# Side-chain substitutions in a minibinder against a cystatin domain

The target was a cystatin domain-containing protein, or possibly one domain of it. Its binding site covered the edge and face of a β-sheet, along with neighbouring loops and helices.

Target sequence: VHGPTTEMMCGASPAKQLTMAEIQAIADKVKSPLEEKENKKFPVFNAVEFKSQGVAGRTFFIKVQMDDDFVHIQVFESLPQENKPVALTSYQIRKGRQDEVTCF

Starting binder, 68 residues: QRLRSSQRIFVPEGEPVEVTDENLEEVLRRLRRLAETTGGEDGRMYRALYRNFRRSYERWRRRRRAAQ

A model of the two together, with the target as the first chain:
Amino acid sequence: VHGPTTEMMCGASPAKQLTMAEIQAIADKVKSPLEEKENKKFPVFNAVEFKSQGVAGRTFFIKVQMDDDFVHIQVFESLPQENKPVALTSYQIRKGRQDEVTCF
Amino acid sequence: QRLRSSQRIFVPEGEPVEVTDENLEEVLRRLRRLAETTGGEDGRMYRALYRNFRRSYERWRRRRRAAQ
């Protein structure tokens, strides 16, 4: 569980551990919605830290490095059998390198 | 004490909402209503969002009162 990425829990335990590659894939799915709302492109969009929360469906809180700052995103993932895309539900901008991601 | 970020929340009836001192109680009420009245998968999403926002709101209000 302590490989290149550590999953941090905010509440109930998830059923499995996630790799940072899987977290990056989740972040990539909500990149375009975020670019639209912020009216800019993010050529650097690297997930560097995350926490997760939830039992029936999961919420991910991902710290993402961009060119000149960080963003923390909240992404809701439905149960697999529901076949729904992940949703960007909230985000916090202008985060710094020292700001640890929380379950906001 | 230090303002480093702003938070935006996506609600279904319009543009994402930037959370401010002036609207945070309204945002909380809207999320509560969605959490209480929406069924199925979307309802689970709104209940999670509401729970997290309410917790953050309570911490933020305590810090604001302590700074007065």

The binder's first strand paired with the target's backbone at Thr89, Tyr91 and Ile93, while its second helix lay against target Phe76, Glu82 and Lys84. All structures and outcomes here were computed, and none was measured.

## 1. p.Glu41Ala

Under p.Glu41Ala, predicted affinity moved upward from the start. Glu41, in the binder's second helix, had hydrogen-bonded to target Ser78 and formed a salt bridge with Lys84, but it also sat near the negatively charged Glu82. Alanine gave up both bonds while still resting against Glu82 and Lys84, which suggested that relieving the repulsion outweighed their loss. The substitution was kept.

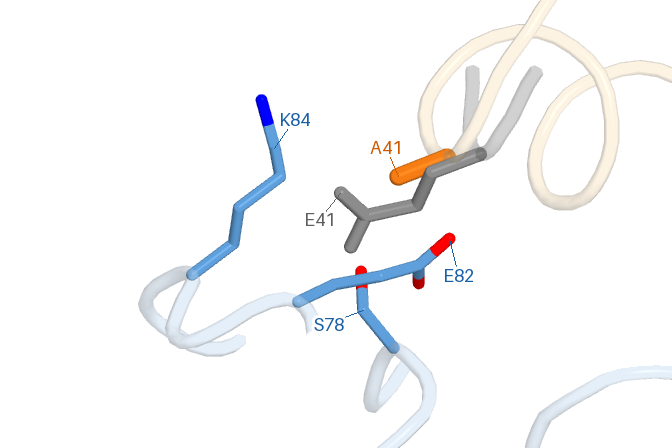
Position 41 in p.Glu41Ala, with the old side chain gray, the new one orange, and target Ser78, Glu82 and Lys84 blue. These views use one predicted model apiece and draw its polar contacts as dashes; the text counts only contacts that most of the models share.

## 2. p.Leu49Met

The predicted effect of p.Leu49Met on affinity was beneficial. Both side chains reached from the second helix to target Thr89, so the contacts did not explain the gain, although flexible methionine may have fitted the surface more comfortably. Met49 was carried forward.

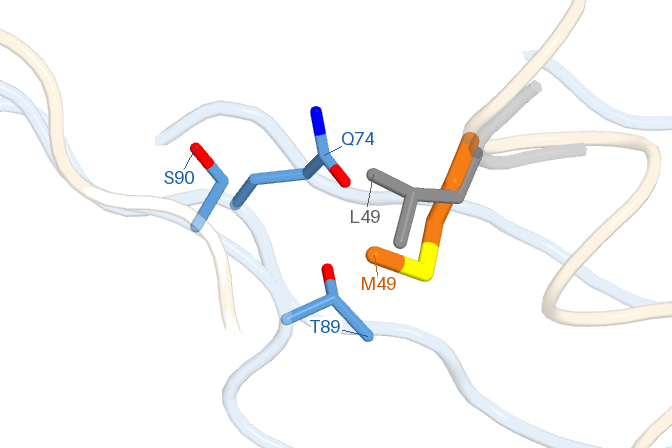
The p.Leu49Met substitution beside target Gln74, Thr89 and Ser90.

## 3. p.Arg2Glu, p.Arg8Leu and p.Arg55Lys

After p.Arg2Glu, p.Arg8Leu and p.Arg55Lys, the modelled interface was plausibly far less stable than in the best design so far. Binder Arg2 had hydrogen-bonded to the backbone of target Arg94, Arg8 had formed a salt bridge with target Glu38, and Arg55 had only grazed the target. The variant could not be placed reliably and was dropped. Losing the salt bridge was one possible cause, but the three effects could not be separated.

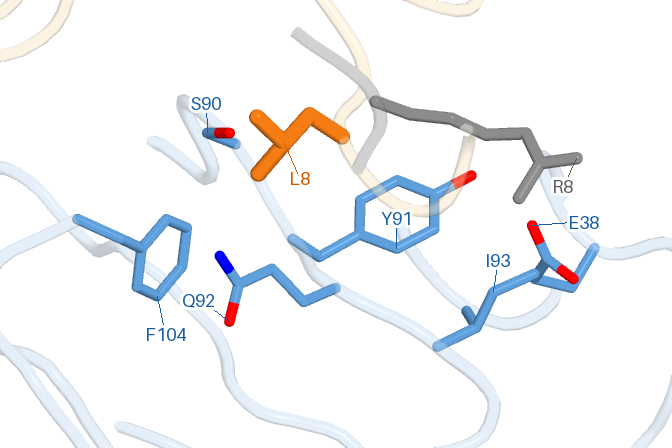
The p.Arg8Leu substitution laid onto the earlier design's pose, near target Glu38 and Tyr91.

## 4. p.Asp42Asn

The p.Asp42Asn change was about neutral for predicted binding. The binder's aspartate had formed a salt bridge with target Lys84, which the uncharged asparagine hardly reached. This charge pair apparently added little, as is common where water competes for both partners. Asp42 stayed.

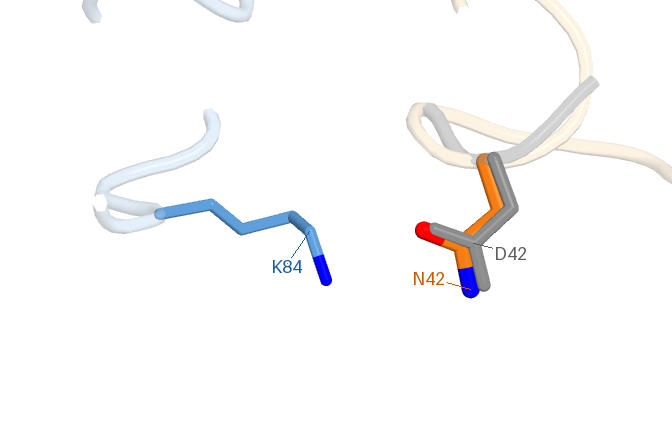
The p.Asp42Asn substitution beside target Lys84.

## 5. p.Arg2His, p.Arg51Pro and p.Asn52Ser

Together, p.Arg2His, p.Arg51Pro and p.Asn52Ser appeared to impair predicted binding severely. Binder His2 lacked arginine's bond to the target Arg94 backbone. Ser52 exchanged asparagine's hydrogen bond to target Gln53 for bonds to Gln74 and the Phe104 backbone. Position 51 made no lasting target contact in either form, but proline lacks an amide hydrogen and may have distorted the second helix. No single cause was isolated, and all three were discarded.

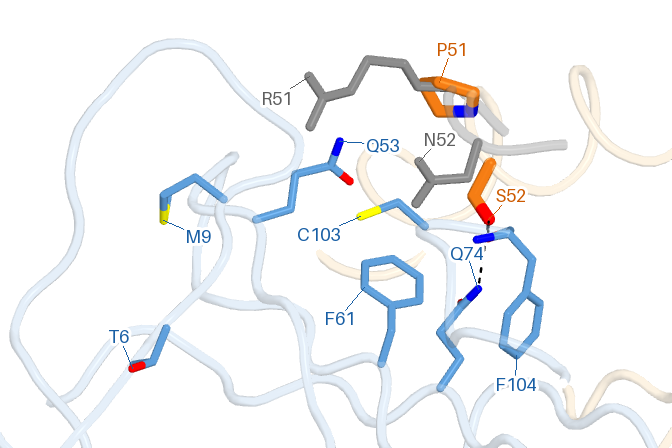
The p.Asn52Ser and p.Arg51Pro substitutions near target Gln53, Gln74 and Phe104.

## 6. p.Ile9Met, p.Ala41Leu and p.Met45Glu

With p.Ile9Met, p.Ala41Leu and p.Met45Glu, the binder's predicted hold loosened greatly. Ile9 had only brushed the target, Ala41 had sat against target Glu82 and Lys84, and Met45 had covered target Phe76 and Thr89. A charge against that aromatic ring could have been costly, and leucine might have crowded position 41, but no dependable binding arrangement emerged to check either idea. None was kept.

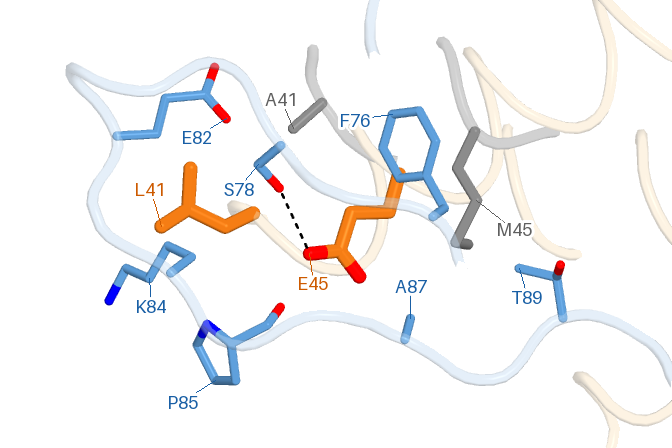
The p.Met45Glu and p.Ala41Leu substitutions with target Phe76, Glu82, Lys84 and Thr89.

## 7. p.Arg62Lys

Under p.Arg62Lys, computed affinity hardly moved. Neither residue, late in the binder's second helix, engaged the target consistently, and both carried a positive charge. The best design so far retained Arg62.

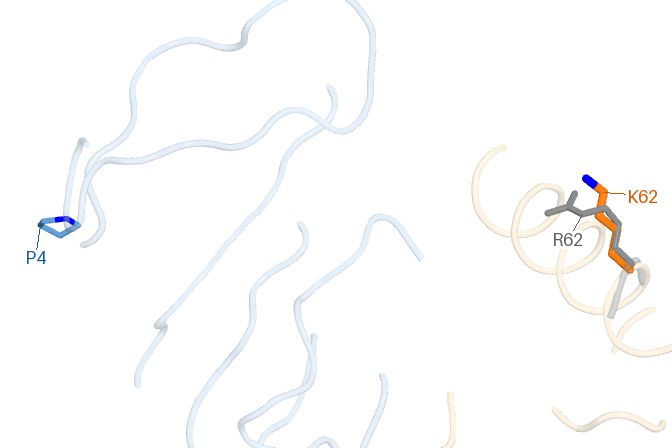
The p.Arg62Lys substitution, shown with target Pro4.

## 8. p.Leu3Arg, p.Arg8Gln and p.Ile9Val

The expected effect of p.Leu3Arg, p.Arg8Gln and p.Ile9Val on affinity was strongly detrimental. The variant's placement was uncertain, leaving only the old contacts as clues. Binder Leu3 had leaned on target Arg94, where another arginine might be repelled, and glutamine could not reproduce the salt bridge from Arg8 to target Glu38. Valine shortened a side chain that had scarcely met the target. The set was rejected with the cause unresolved.

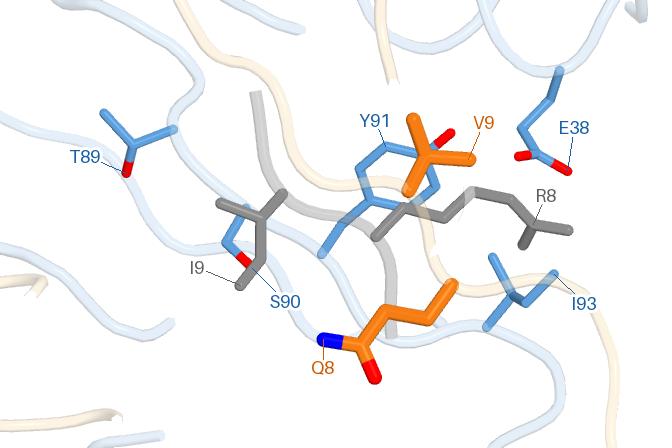
The p.Arg8Gln and p.Ile9Val substitutions laid onto the earlier design's pose, near target Glu38, Thr89 and Tyr91.

## 9. p.Leu3Asp

After p.Leu3Asp, the modelled interface was plausibly as stable as before. This binder loop position lost its contact with target Arg94, and aspartate formed no lasting salt bridge despite its complementary charge. Elsewhere, binder Asn52 settled against target Phe61. The loop contact seemed dispensable or compensated for, and Leu3 remained.

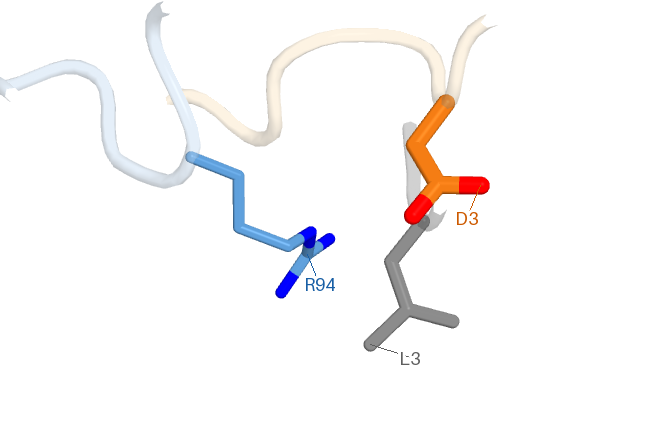
The p.Leu3Asp substitution near target Arg94.

## 10. p.Phe10Ile

The p.Phe10Ile change helped predicted binding. Like phenylalanine, isoleucine nestled among target Lys37, Leu88, Thr89 and Tyr91 and made a backbone hydrogen bond with Thr89. The unchanged contacts offered no explanation, but β-branched residues favor extended backbones, so isoleucine may have steadied the binder's first strand. This became the best design so far.

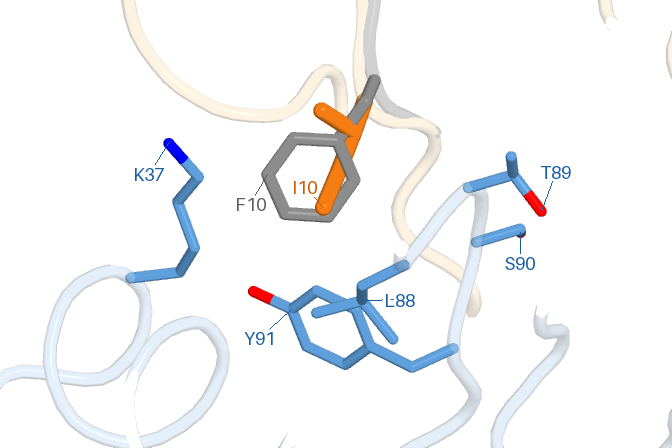
The p.Phe10Ile substitution among target Lys37, Leu88, Thr89 and Tyr91.

## 11. p.Pro16Val, p.Leu24Arg and p.Arg44Lys

Together, p.Pro16Val, p.Leu24Arg and p.Arg44Lys appeared to improve predicted binding. Val16, in the binder's second strand, touched target Lys37 as proline had, while position 24 in the first helix remained unengaged. Lys44 preserved the salt bridge to target Glu82 and the contact with Ala56, but lost that with Leu79. Valine may have suited the strand better, although no substitution could be credited individually. All three were carried forward.

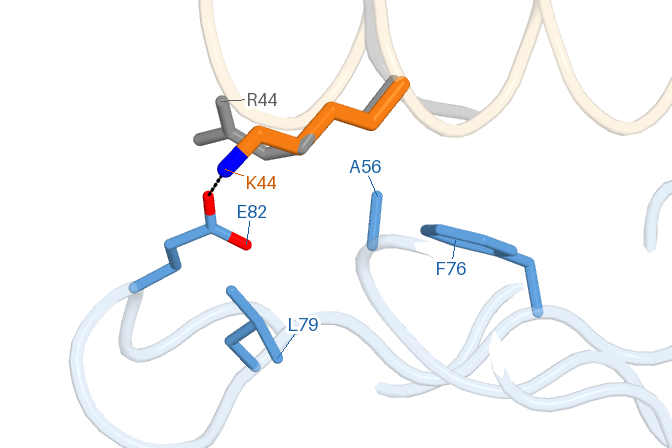
The p.Arg44Lys substitution with target Ala56, Phe76, Leu79 and Glu82.

## 12. p.Ile9Pro

With p.Ile9Pro, the binder's computed hold loosened sharply. Ile9 had only skimmed target Thr89 and Ser90, yet the variant had no trustworthy bound position. Its binder neighbours, Arg8 and Ile10, had both bonded to the target's backbone, so proline's constrained ring probably disrupted the strand pairing. Ile9 was retained.

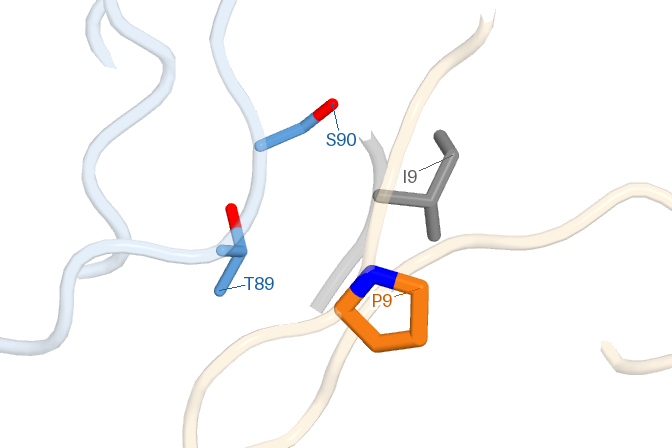
The p.Ile9Pro substitution beside target Thr89 and Ser90.

## 13. p.Arg55Glu

Under p.Arg55Glu, predicted affinity stayed about level. The arginine, in the binder's second helix, had made glancing contact with target Gln53 and Cys103, and glutamate found no regular partner. Charge seemed to matter little at this fringe of the interface, and the substitution was not adopted.

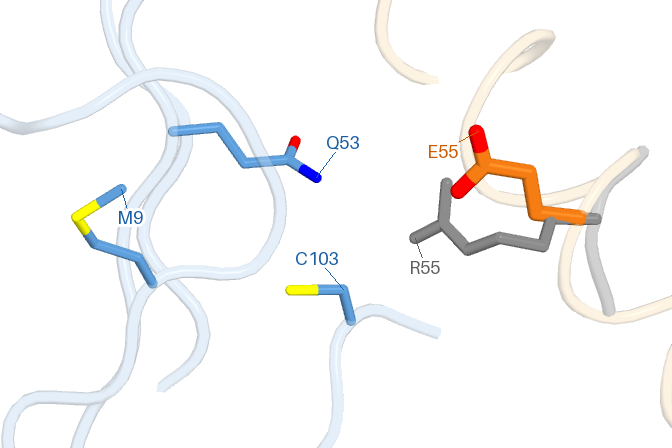
The p.Arg55Glu substitution near target Met9, Gln53 and Cys103.

## 14. p.Ser6Pro

Essentially no effect on affinity was predicted for p.Ser6Pro. Proline preserved the packing and backbone hydrogen bond with target Ile93 and also touched Arg94. Binder Ser5 gained contacts with target Arg94 and Lys95, while binder Gln7 lost its hydrogen bond to target Gln92. Proline can still accept a hydrogen bond through its carbonyl, which may explain why the start of the strand tolerated it. Ser6 stayed.

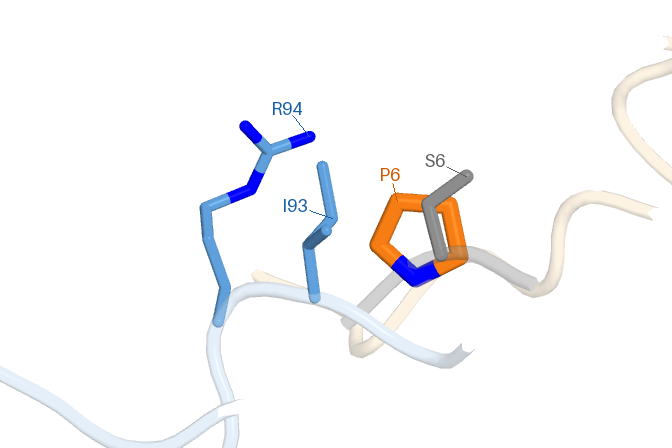
The p.Ser6Pro substitution beside target Ile93 and Arg94.

## 15. p.Ile10Met

After p.Ile10Met, the modelled interface was plausibly about as stable as in the best design so far. Methionine kept the contacts with target Lys37, Leu88, Thr89 and Tyr91, including the backbone bond. Because methionine is unbranched, β-branching alone was unlikely to explain isoleucine's advantage over phenylalanine. The site may instead have preferred a less bulky, nonaromatic side chain. Ile10 remained.

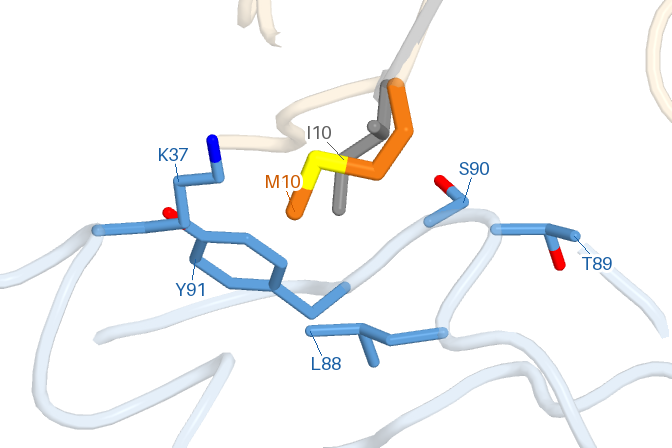
The p.Ile10Met substitution among target Lys37, Leu88, Thr89 and Tyr91.

## 16. p.Arg8Leu, p.Val16Asp and p.Thr37Lys

The combination of p.Arg8Leu, p.Val16Asp and p.Thr37Lys hurt predicted binding. Binder Leu8 kept its backbone bonds and lay against target Tyr91, but lost the salt bridge to Glu38. Asp16 gained a salt bridge with target Lys37, and Ser6 a hydrogen bond to target Arg94. The binder's own position 37 made no persistent contact either way. Losing the Glu38 pairing may have outweighed the gains, though it was never tested alone. The set was discarded.

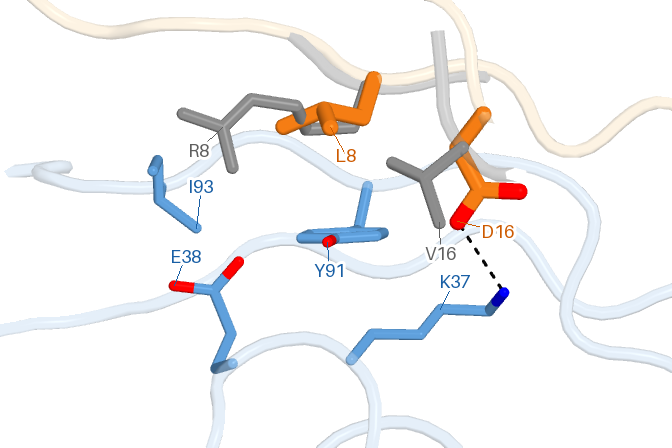
The p.Arg8Leu and p.Val16Asp substitutions with target Lys37, Glu38, Tyr91 and Ile93.

## The best design and what this target wanted

Design 11 was the best overall, with far better predicted binding than the start. It carried p.Phe10Ile, p.Pro16Val, p.Leu24Arg, p.Glu41Ala, p.Arg44Lys and p.Leu49Met.

Final sequence: QRLRSSQRIIVPEGEVVEVTDENREEVLRRLRRLAETTGGADGKMYRAMYRNFRRSYERWRRRRRAAQ

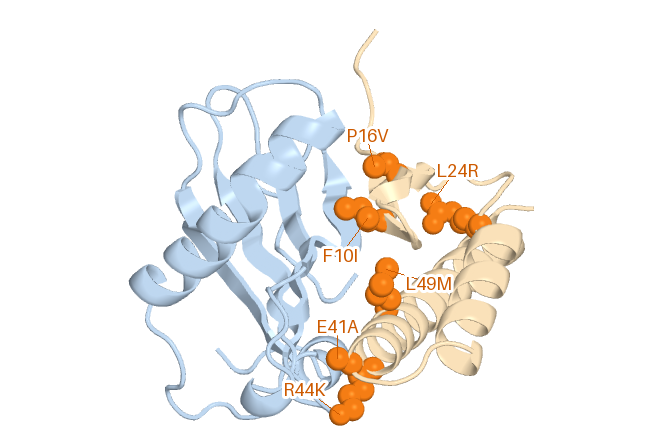
The final complex, with the target pale blue, the binder pale orange and side chains that differ from the start as orange spheres.

The predictions favored a binder strand paired with the target's backbone through positions 6, 8 and 10. Position 10 did best with a nonaromatic hydrophobic residue, isoleucine or methionine. Arginine seemed preferred at position 8, opposite target Glu38: every design that replaced it fared worse, although each carried other substitutions.

On the helix, the predictions favored small, uncharged alanine at 41 beside target Glu82, and methionine at 49 against target Thr89. The best design also had Met45 over target Phe76, a positive residue at 44 paired with target Glu82, Asn52 bonded to target Gln53 and, on the second strand, Val16 against target Lys37, although none of these was varied alone. Positions 3, 6, 42, 55 and 62 tolerated the single substitutions tried.

The predictions argued against glutamate at 41 and proline in the middle of the paired strand. Less certainly, they also disfavored proline within the contacting helix and a negative charge facing target Phe76.